Side-chain changes in a minibinder against a Jannaschia esterase

The surface covered by the binder is mostly loops, with a short helical stretch, on an SGNH hydrolase-type esterase domain-containing protein from Jannaschia. It offers exposed hydrophobic side chains, open backbone and several charges. All structures and binding changes described here came from a computational model, not from measurement.

Target sequence: MRILSILSLILSACATAAPPPGDAVLAIGDSVMAWNGDHGIPEAVESTLGRPVVDRSQSLARLTNASGLAGVLGFDITRQFRGGDWDWVILTGGGNDLRDTCLTPAEDDVLSGLIDAELTGDVPRLIGHIRTTGAKVAFVGYYDGVEGQPGAFAPCQGAFDTINARMTRLAAERPGVLFFDAGEVIDPRDAGLYDGDFVHPSPRGAALIGRELARRMLTFEEGGRSETSRPSASVARRGATG

Starting binder, 74 residues with three helices: MRERRRDEDDDDLDEVAEIVFELFEQAKSGKGNPKNLDQLLDNFEEADYSGLSEKEQKVAALLKRYLKKFIKKL

Predicted complex (target, then binder):
Amino acid sequence: MRILSILSLILSACATAAPPPGDAVLAIGDSVMAWNGDHGIPEAVESTLGRPVVDRSQSLARLTNASGLAGVLGFDITRQFRGGDWDWVILTGGGNDLRDTCLTPAEDDVLSGLIDAELTGDVPRLIGHIRTTGAKVAFVGYYDGVEGQPGAFAPCQGAFDTINARMTRLAAERPGVLFFDAGEVIDPRDAGLYDGDFVHPSPRGAALIGRELARRMLTFEEGGRSETSRPSASVARRGATG
Amino acid sequence: MRERRRDEDDDDLDEVAEIVFELFEQAKSGKGNPKNLDQLLDNFEEADYSGLSEKEQKVAALLKRYLKKFIKKL
């Protein structure tokens, strides 16, 4: 009886926070997506698009699944997507999976598990799953660390470059998939685009990423206006060049 | 086997505890983004607990309460 009463109150609050239907965007991922409070990447996308963006990203989240409570609470990026009727899902991920393996013998196995040279793995699997619901997917690639200031992820630069190259290929081959390399707007010579930890974006860095991502999403929609009715169509060259 | 499922519950709870403590340490040291704790609280509010054990649901309720108190102290 008491548990049921508490559950009813919680469910009522959750129901009032349901994501808006129609043109809504879901943001999932790790700390790069989650950083900077109300001045993060999802907020910059929302303000540029003029469409609601729901942010489910969480620091420390990984693409390798955690079952049970950790997964339900958002520390498994694949479970941050809980279905729904989204126009777009924007996504970061892989950094926490690689974090302690870069430049060690374990790196290649973890990297291949995320996305291998044949474009299989956890990332393509998640993207494919999202695409079955009709949502378009934008994968945001990691940018370089601050020049001259090695951050905690500096050993992963080569792995991130490999992910970005493989994602470029995947987006060119898979309809409804956009890849945006955030390194195109985050100049490593400008420390002001980074937080004080020299890893995460500052509010200004997040604004550059979110603005350009949103512009590419709009361009993608114009080039593939029939995309939602024909999800098998190849990504247009205009979308790839942004 | 039920024993395997009970072992999985304990492993999941240990994982969640470690993650939450890391986020608290980041916030206390000024290295983390406070939005990360707010987003975690939103995840607690939006989560579907129906597939979890009664033990996991009780721990989630306790962690949510502690998280709310911790956020207010920041």
């Amino acid at each position: 009886m008491r548990i049921l009463s508490i559950l009813s109150l919680i469910l009522s609050a959750c129901a009032t926070a349901a994501p808006p239907p129609g043109d809504a965007v879901l943001a999932i991922g790790d700390s790069v997506m989650a950083w900077n409070g109300d001045h993060g990447i999802p907020e910059a996308v929302e303000s540029t698009l003029g469409r609601p963006v729901v942010d489910r990203s969480q620091s420390l989240a990984r693409l390798t699944n955690a079952s049970g409570l950790a997964g339900v609470l958002g520390f498994d990026i694949t479970r941050q997507f809980r279905g729904g009727d989204w126009d777009w899902v924007i996504l970061t991920g892989g950094g926490n999976d690689l974090r302690d393996t870069c430049l060690t013998p374990a790196e290649d196995d973890v990297l291949s598990g995320l996305i291998d040279a044949e474009l299989t793995g956890d990332v393509p699997r998640l993207i494919g799953h999202i695409r079955t619901t009709g949502a378009k997917v934008a994968f945001v690639g990691y940018y370089d660390g601050v020049e001259g200031q090695p951050g905690a992820f500096a050993p992963c630069q080569g792995a991130f470059d490999t992910i970005n190259a493989r994602m470029t290929r995947l987006a060119a081959e898979r309809p409804g998939v956009l890849f945006f390399d955030a390194g195109e707007v985050i100049d490593p010579r400008d420390a002001g685009l980074y937080d004080g930890d020299f890893v995460h974006p500052s509010p200004r860095g997040a604004a550059l990423i979110g603005r350009e991502l949103a512009r590419r999403m709009l361009t993608f929609e114009e080039g593939g206006r029939s995309e939602t009715s024909r999800p098998s169509a190849s990504v247009a060259r205009r979308g790839a060049t942004g | 086997m039920r024993e395997r499922r009970r072992d999985e519950d304990d492993d999941d709870l240990d994982e969640v505890a470690e993650i939450v403590f890391e986020l608290f340490e980041q916030a206390k040291s000024g290295k983390g983004n406070p939005k990360n704790l707010d987003q975690l609280l939103d995840n607690f509010e939006e989560a579907d607990y129906s597939g979890l054990s009664e033990k996991e649901q009780k721990v989630a309720a306790l962690l949510k309460r502690y998280l709310k108190k911790f956020i207010k102290k920041l």

The first variant, L13F+V16R+E22A+L23T, altered the binder's helix 1. Leu13 had grazed target Leu69, Val16 had rested on Leu69 and Ala70, and Glu22 and Leu23 had met Leu60, with Leu23 also reaching Phe75. The interface was predicted to become weaker. Phe13 found no steady partner, Arg16 and Ala22 only skimmed the target, and Thr23 kept just Phe75. Thinner hydrophobic contact probably contributed, and the starting design remained the best design so far.

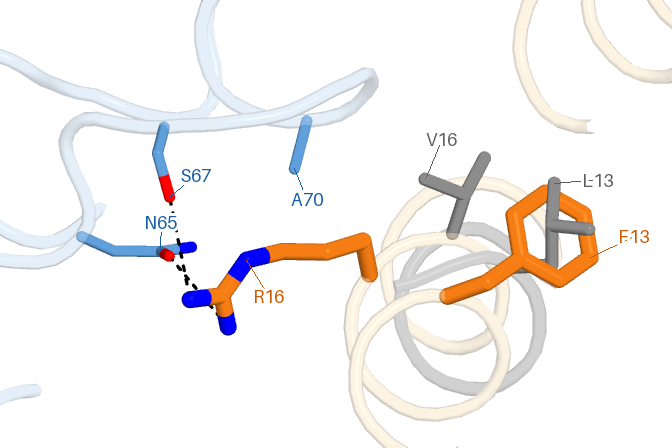
V16R and L13F near target Asn65, Ser67 and Ala70, with the old binder laid onto the new pose, old side chains gray, new ones orange and target residues blue. In every panel, a dashed line is a polar contact in that particular model; the text counts only contacts that most of the models share.

L52Q replaced a loop leucine that lay against target Gly68, Leu69 and Val72. Predicted binding was essentially unchanged, and the change was not kept. Gln52 touched Leu69 and hydrogen-bonded to its backbone, perhaps offsetting the lost packing.

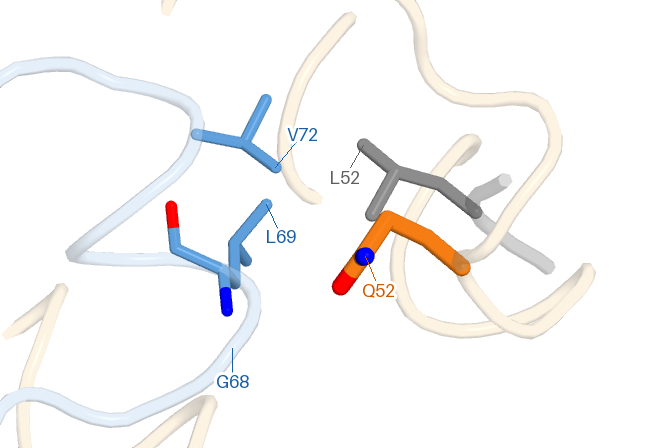
L52Q beside target Gly68, Leu69 and Val72.

V16A+I19K+Q39R+F44L spanned helices 1 and 2. Val16 had touched target Leu69 and Ala70, Ile19 had touched Leu60 and Phe75, Gln39 had met Arg56, and Phe44 had met Leu73. The model estimated that binding was boosted, making this the best design so far. Ala16, Lys19 and Leu44 kept those partners, although Lys19 sat near the like charge of target Arg62. Arg39 added a salt bridge to target Asp55 and hydrogen bonds to the backbone of Asp55 and Ser57. That network is a plausible source of the gain, but no change was tested alone.

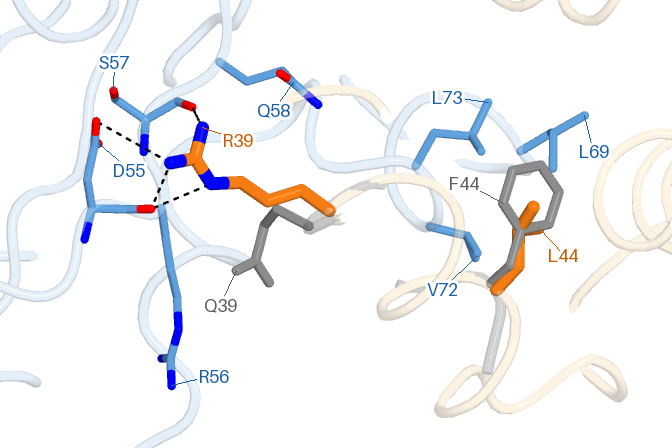
Q39R and F44L with target Asp55, Arg56, Ser57 and Leu73, the old binder laid onto the new pose.

In K19E+E22L+N33Q+L52S, the outgoing Lys19 and Glu22 had shared target Leu60, loop residue Asn33 had hydrogen-bonded to Ala34 and Asp55, and Leu52 had covered Gly68, Leu69 and Val72. Computed affinity declined relative to the best design so far, and the variant was dropped. Glu19 and Leu22 kept their packing, Ser52 only brushed Val72, and Gln33 bonded instead to the backbone of target Asn36 and Gly37. Removing the charge clash at position 19 was not enough, possibly because the loop contacts were rearranged.

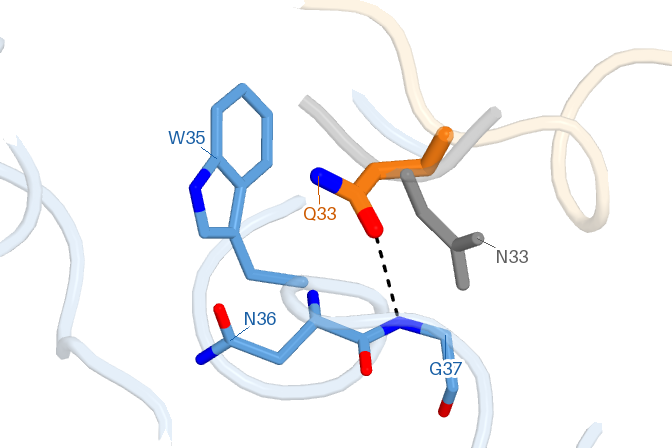
N33Q with target Trp35, Asn36 and Gly37, the old binder laid onto the new pose.

N36E changed the binder's Asn36, in helix 2, which had hydrogen-bonded to target Gln58. It appeared in the model to improve binding and was carried into the best design so far. Glu36 lay against target Ala34, Gln58 and Ser59, hydrogen-bonding to both the backbone and side chain of Ser59. The longer reach and two accepting oxygens of glutamate probably suited these donors.

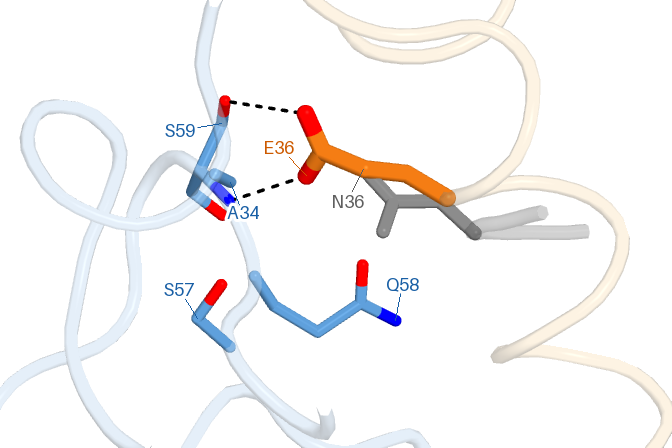
N36E among target Ala34, Ser57, Gln58 and Ser59.

D38K+A47I+E56T+Y66H changed two binder residues without steady contacts, Asp38 and Tyr66, along with Ala47, which touched target Val72, and Glu56 in helix 3, which hydrogen-bonded to the Leu69 backbone. The predicted interface became weaker, so none was kept. Ile47 still met Val72, but the shorter Thr56 lost the hydrogen bond, the pose shifted, and binder Leu52 came away from the target. The lost bond may have helped hold that end in place.

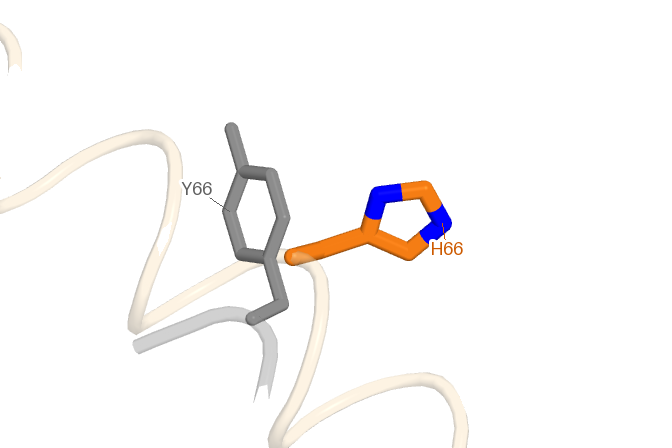
Y66H, with no target residue close enough to be drawn.

N33L+R39S+N43M+L52Q replaced Leu52, on the target's Leu69 patch, and three residues that hydrogen-bonded to target backbone: Asn33 at Ala34, Arg39 at Asp55 and Ser57, and Asn43 at Leu73. Binding was predicted to weaken greatly, and the variant was discarded. Leu33 lost steady contact, Ser39 hardly reached Asp55, and Met43 touched Leu73 without a hydrogen bond. Since L52Q alone had been tolerated, the lost polar contacts were the likelier cause.

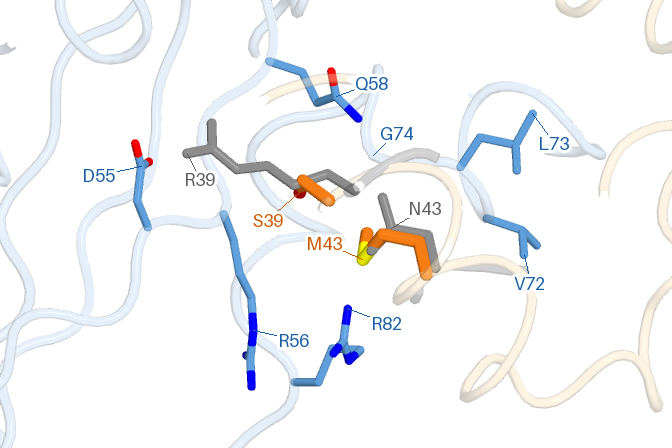
N43M and R39S with target Asp55, Arg56, Leu73 and Arg82.

N33H changed only the loop asparagine that bonded to the backbone of target Ala34 and touched Gly37. The model estimated diminished binding, so Asn33 stayed. His33 bonded to the backbone of target Asn36 and Gly37, while binder Gly32 lost its own backbone bonds to them. Like glutamine and leucine before it, histidine gave up the Ala34 bond, suggesting that this loop fits best with the compact asparagine.

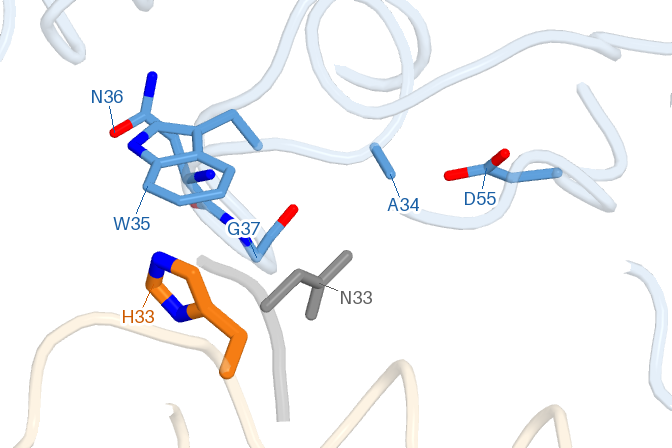
N33H beside target Ala34, Trp35, Asn36 and Gly37.

K31A+E36M+L40D+D48M removed Lys31 from target Trp35, Glu36 from Ser59, Leu40 from Leu73 and Phe75, and Asp48 from the edge of Val72. Computed affinity fell far below the best design so far, and the variant was rejected. The model could not place it reliably, so its contacts were unknown. Methionine cannot replace the hydrogen bonds of Glu36, and aspartate may be costly on a hydrophobic patch, but both explanations are conjecture.

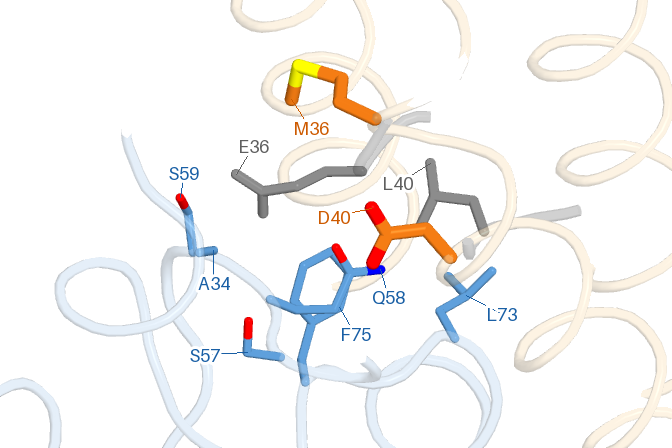
E36M and L40D near target Gln58, Ser59, Leu73 and Phe75, the variant laid onto the earlier design's pose.

L40N put a neutral amide in place of the helix 2 leucine touching target Leu73 and Phe75. It appeared to have no real effect on predicted binding and was not adopted. Asn40 left Phe75 but hydrogen-bonded to the Leu73 backbone, while binder Val20 took up contact with both, which may have compensated.

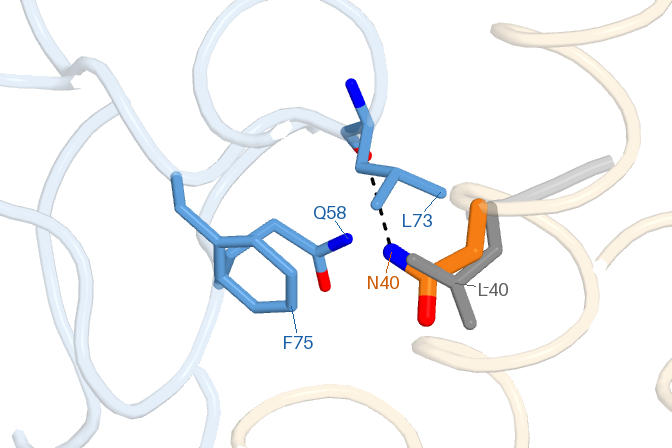
L40N with target Gln58, Leu73 and Phe75.

N43D put a charge on the helix 2 residue that touched target Leu73 and hydrogen-bonded to its backbone. The modelled interface became weaker, so Asn43 stayed. Asp43 formed a salt bridge with target Arg82, but binder Glu46 lost its own, and the hold on Leu73 disappeared. Aspartate, like methionine, cannot donate a side-chain hydrogen bond, which probably mattered here.

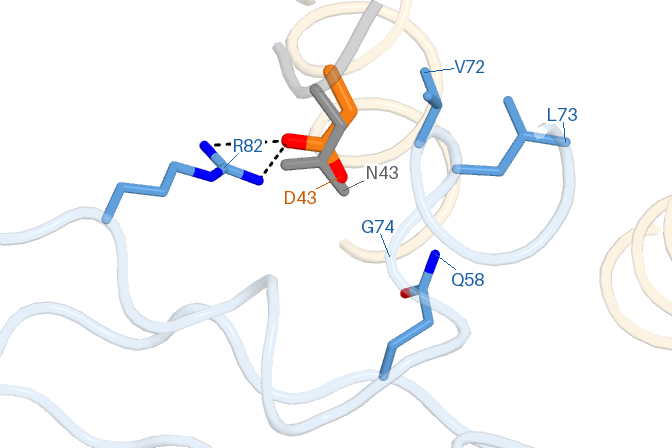
N43D near target Val72, Leu73, Gly74 and Arg82.

L23K+L40E+E46R+A47M altered Leu23 and Leu40, both on target Phe75, along with Glu46, paired with Arg82, and Ala47, against Val72. Binding was predicted to weaken sharply, and the variant was set aside. No trustworthy binding arrangement emerged. Burying charges by Phe75 and facing Arg82 with another arginine could each have contributed.

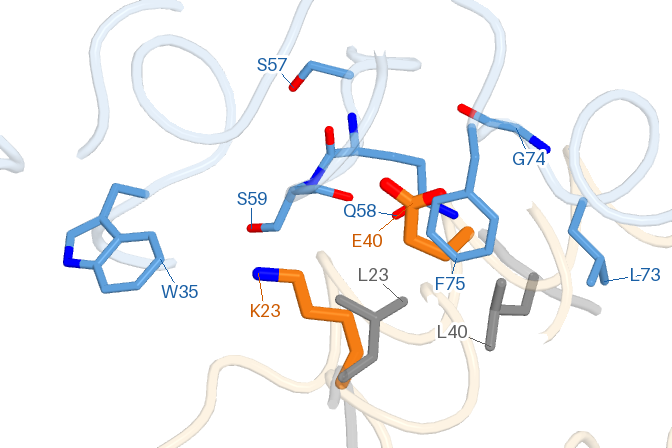
L40E and L23K near target Gln58, Leu73 and Phe75, the variant laid onto the earlier design's pose.

Y49F removed the hydroxyl from a binder loop residue with no steady target contact. The model estimated that binding did not change, and Tyr49 stayed. Phe49 merely grazed target Val72, probably too lightly to matter.

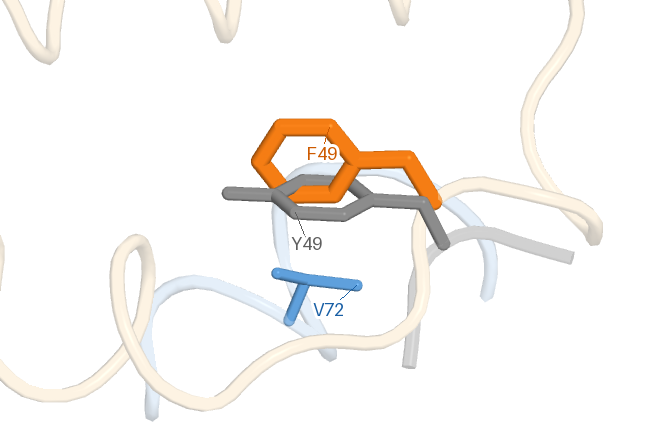
Y49F beside target Val72.

D12E lengthened a helix 1 side chain that skimmed target Ser67 and Gly68. Computed affinity was on par with the best design so far, which was retained. Glu12 settled against Ser67 but gained no hydrogen bond or salt bridge, consistent with a peripheral role.

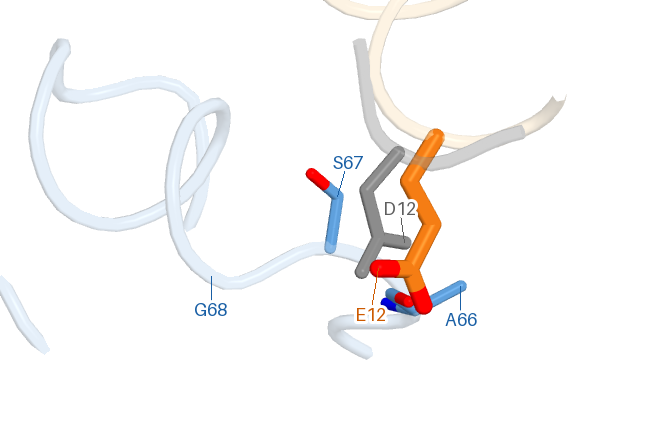
D12E with target Ala66, Ser67 and Gly68.

In A16I+K19Y+Q26N+Y49V, Ala16 had rested on target Leu69 and Ala70, Lys19 had touched Leu60 and Phe75 and bonded to the Leu60 backbone, Gln26 had met Trp35 and bonded to Ser59, and Tyr49 had lacked a steady partner. The set appeared to impair predicted binding and was not kept. Ile16 and Tyr19 still contacted Phe75, but the Leu60 hydrogen bond went, Asn26 lost steady contact and Val49 only brushed Val72. The pose shifted, and binder Glu15 exchanged target Arg62 for Arg99. Added bulk may have displaced helix 1, although the changes cannot be separated.

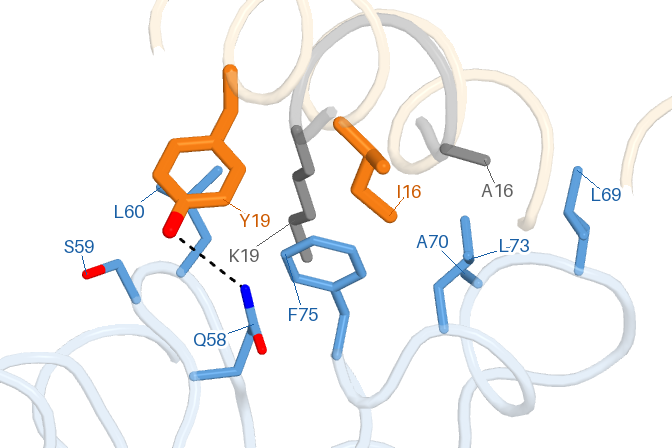
K19Y and A16I with target Ser59, Leu60, Ala70 and Phe75.

L52S shrank the loop leucine lying on target Gly68, Leu69 and Val72. The predicted interface became neither stronger nor weaker, and Leu52 stayed. Ser52 made no steady contact, while binder Leu13 picked up Leu69. Together with L52Q, this suggested that the leucine was dispensable and that L52S alone did not explain the decline of the earlier set containing it.

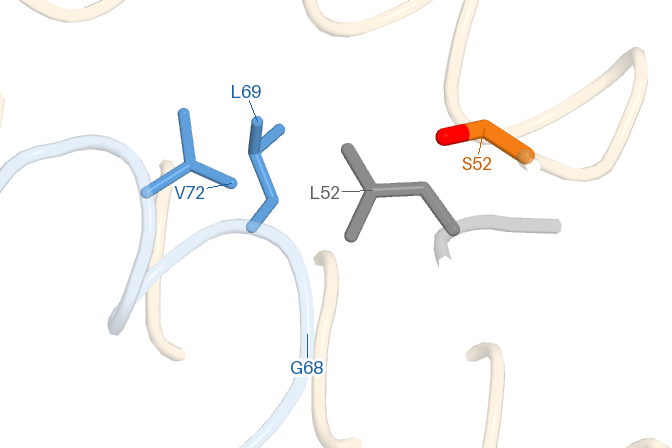
L52S near target Gly68, Leu69 and Val72.

The best design overall carried V16A+I19K+N36E+Q39R+F44L. It was predicted to bind far better than the start, with a confidently modelled interface.

Final sequence: MRERRRDEDDDDLDEAAEKVFELFEQAKSGKGNPKELDRLLDNLEEADYSGLSEKEQKVAALLKRYLKKFIKKL

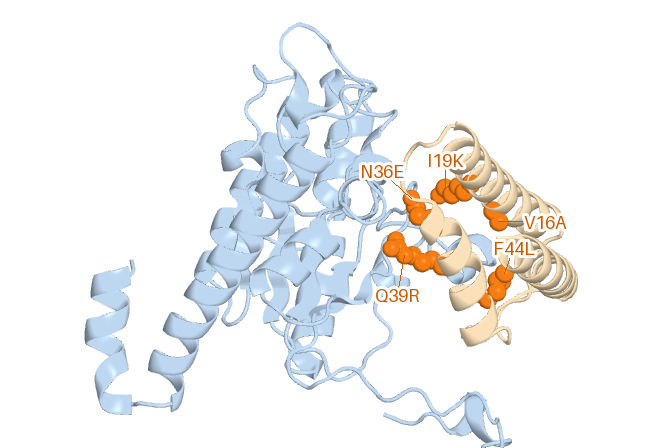
The whole final complex, with the target pale blue, the binder pale orange and side chains that differ from the start as orange spheres.

Against this target, the predictions favor hydrogen bonds to exposed backbone alongside hydrophobic packing. Single changes best support three binder positions: glutamate at 36 to accept bonds from target Ser59, a compact asparagine at 33 beside target Ala34, and a neutral donor at 43 for the Leu73 backbone. Combined changes also point to arginine at 39 for target Asp55 and Ser57, and to long polar side chains at 26 and 56 for Ser59 and Leu69.

The favored design covers target Leu60, Leu69, Ala70, Leu73 and Phe75 with a small residue at binder position 16, the aliphatic stem of lysine at 19, and leucines at 23, 40 and 44. Positions 12, 49 and 52 tolerated the single changes tried, and 40 accepted a neutral amide. The predictions argue against enlarging position 33 or putting an acid at 43 and, less directly, against bulk at 16, charges at 23 or 40, and a positive residue facing target Arg82.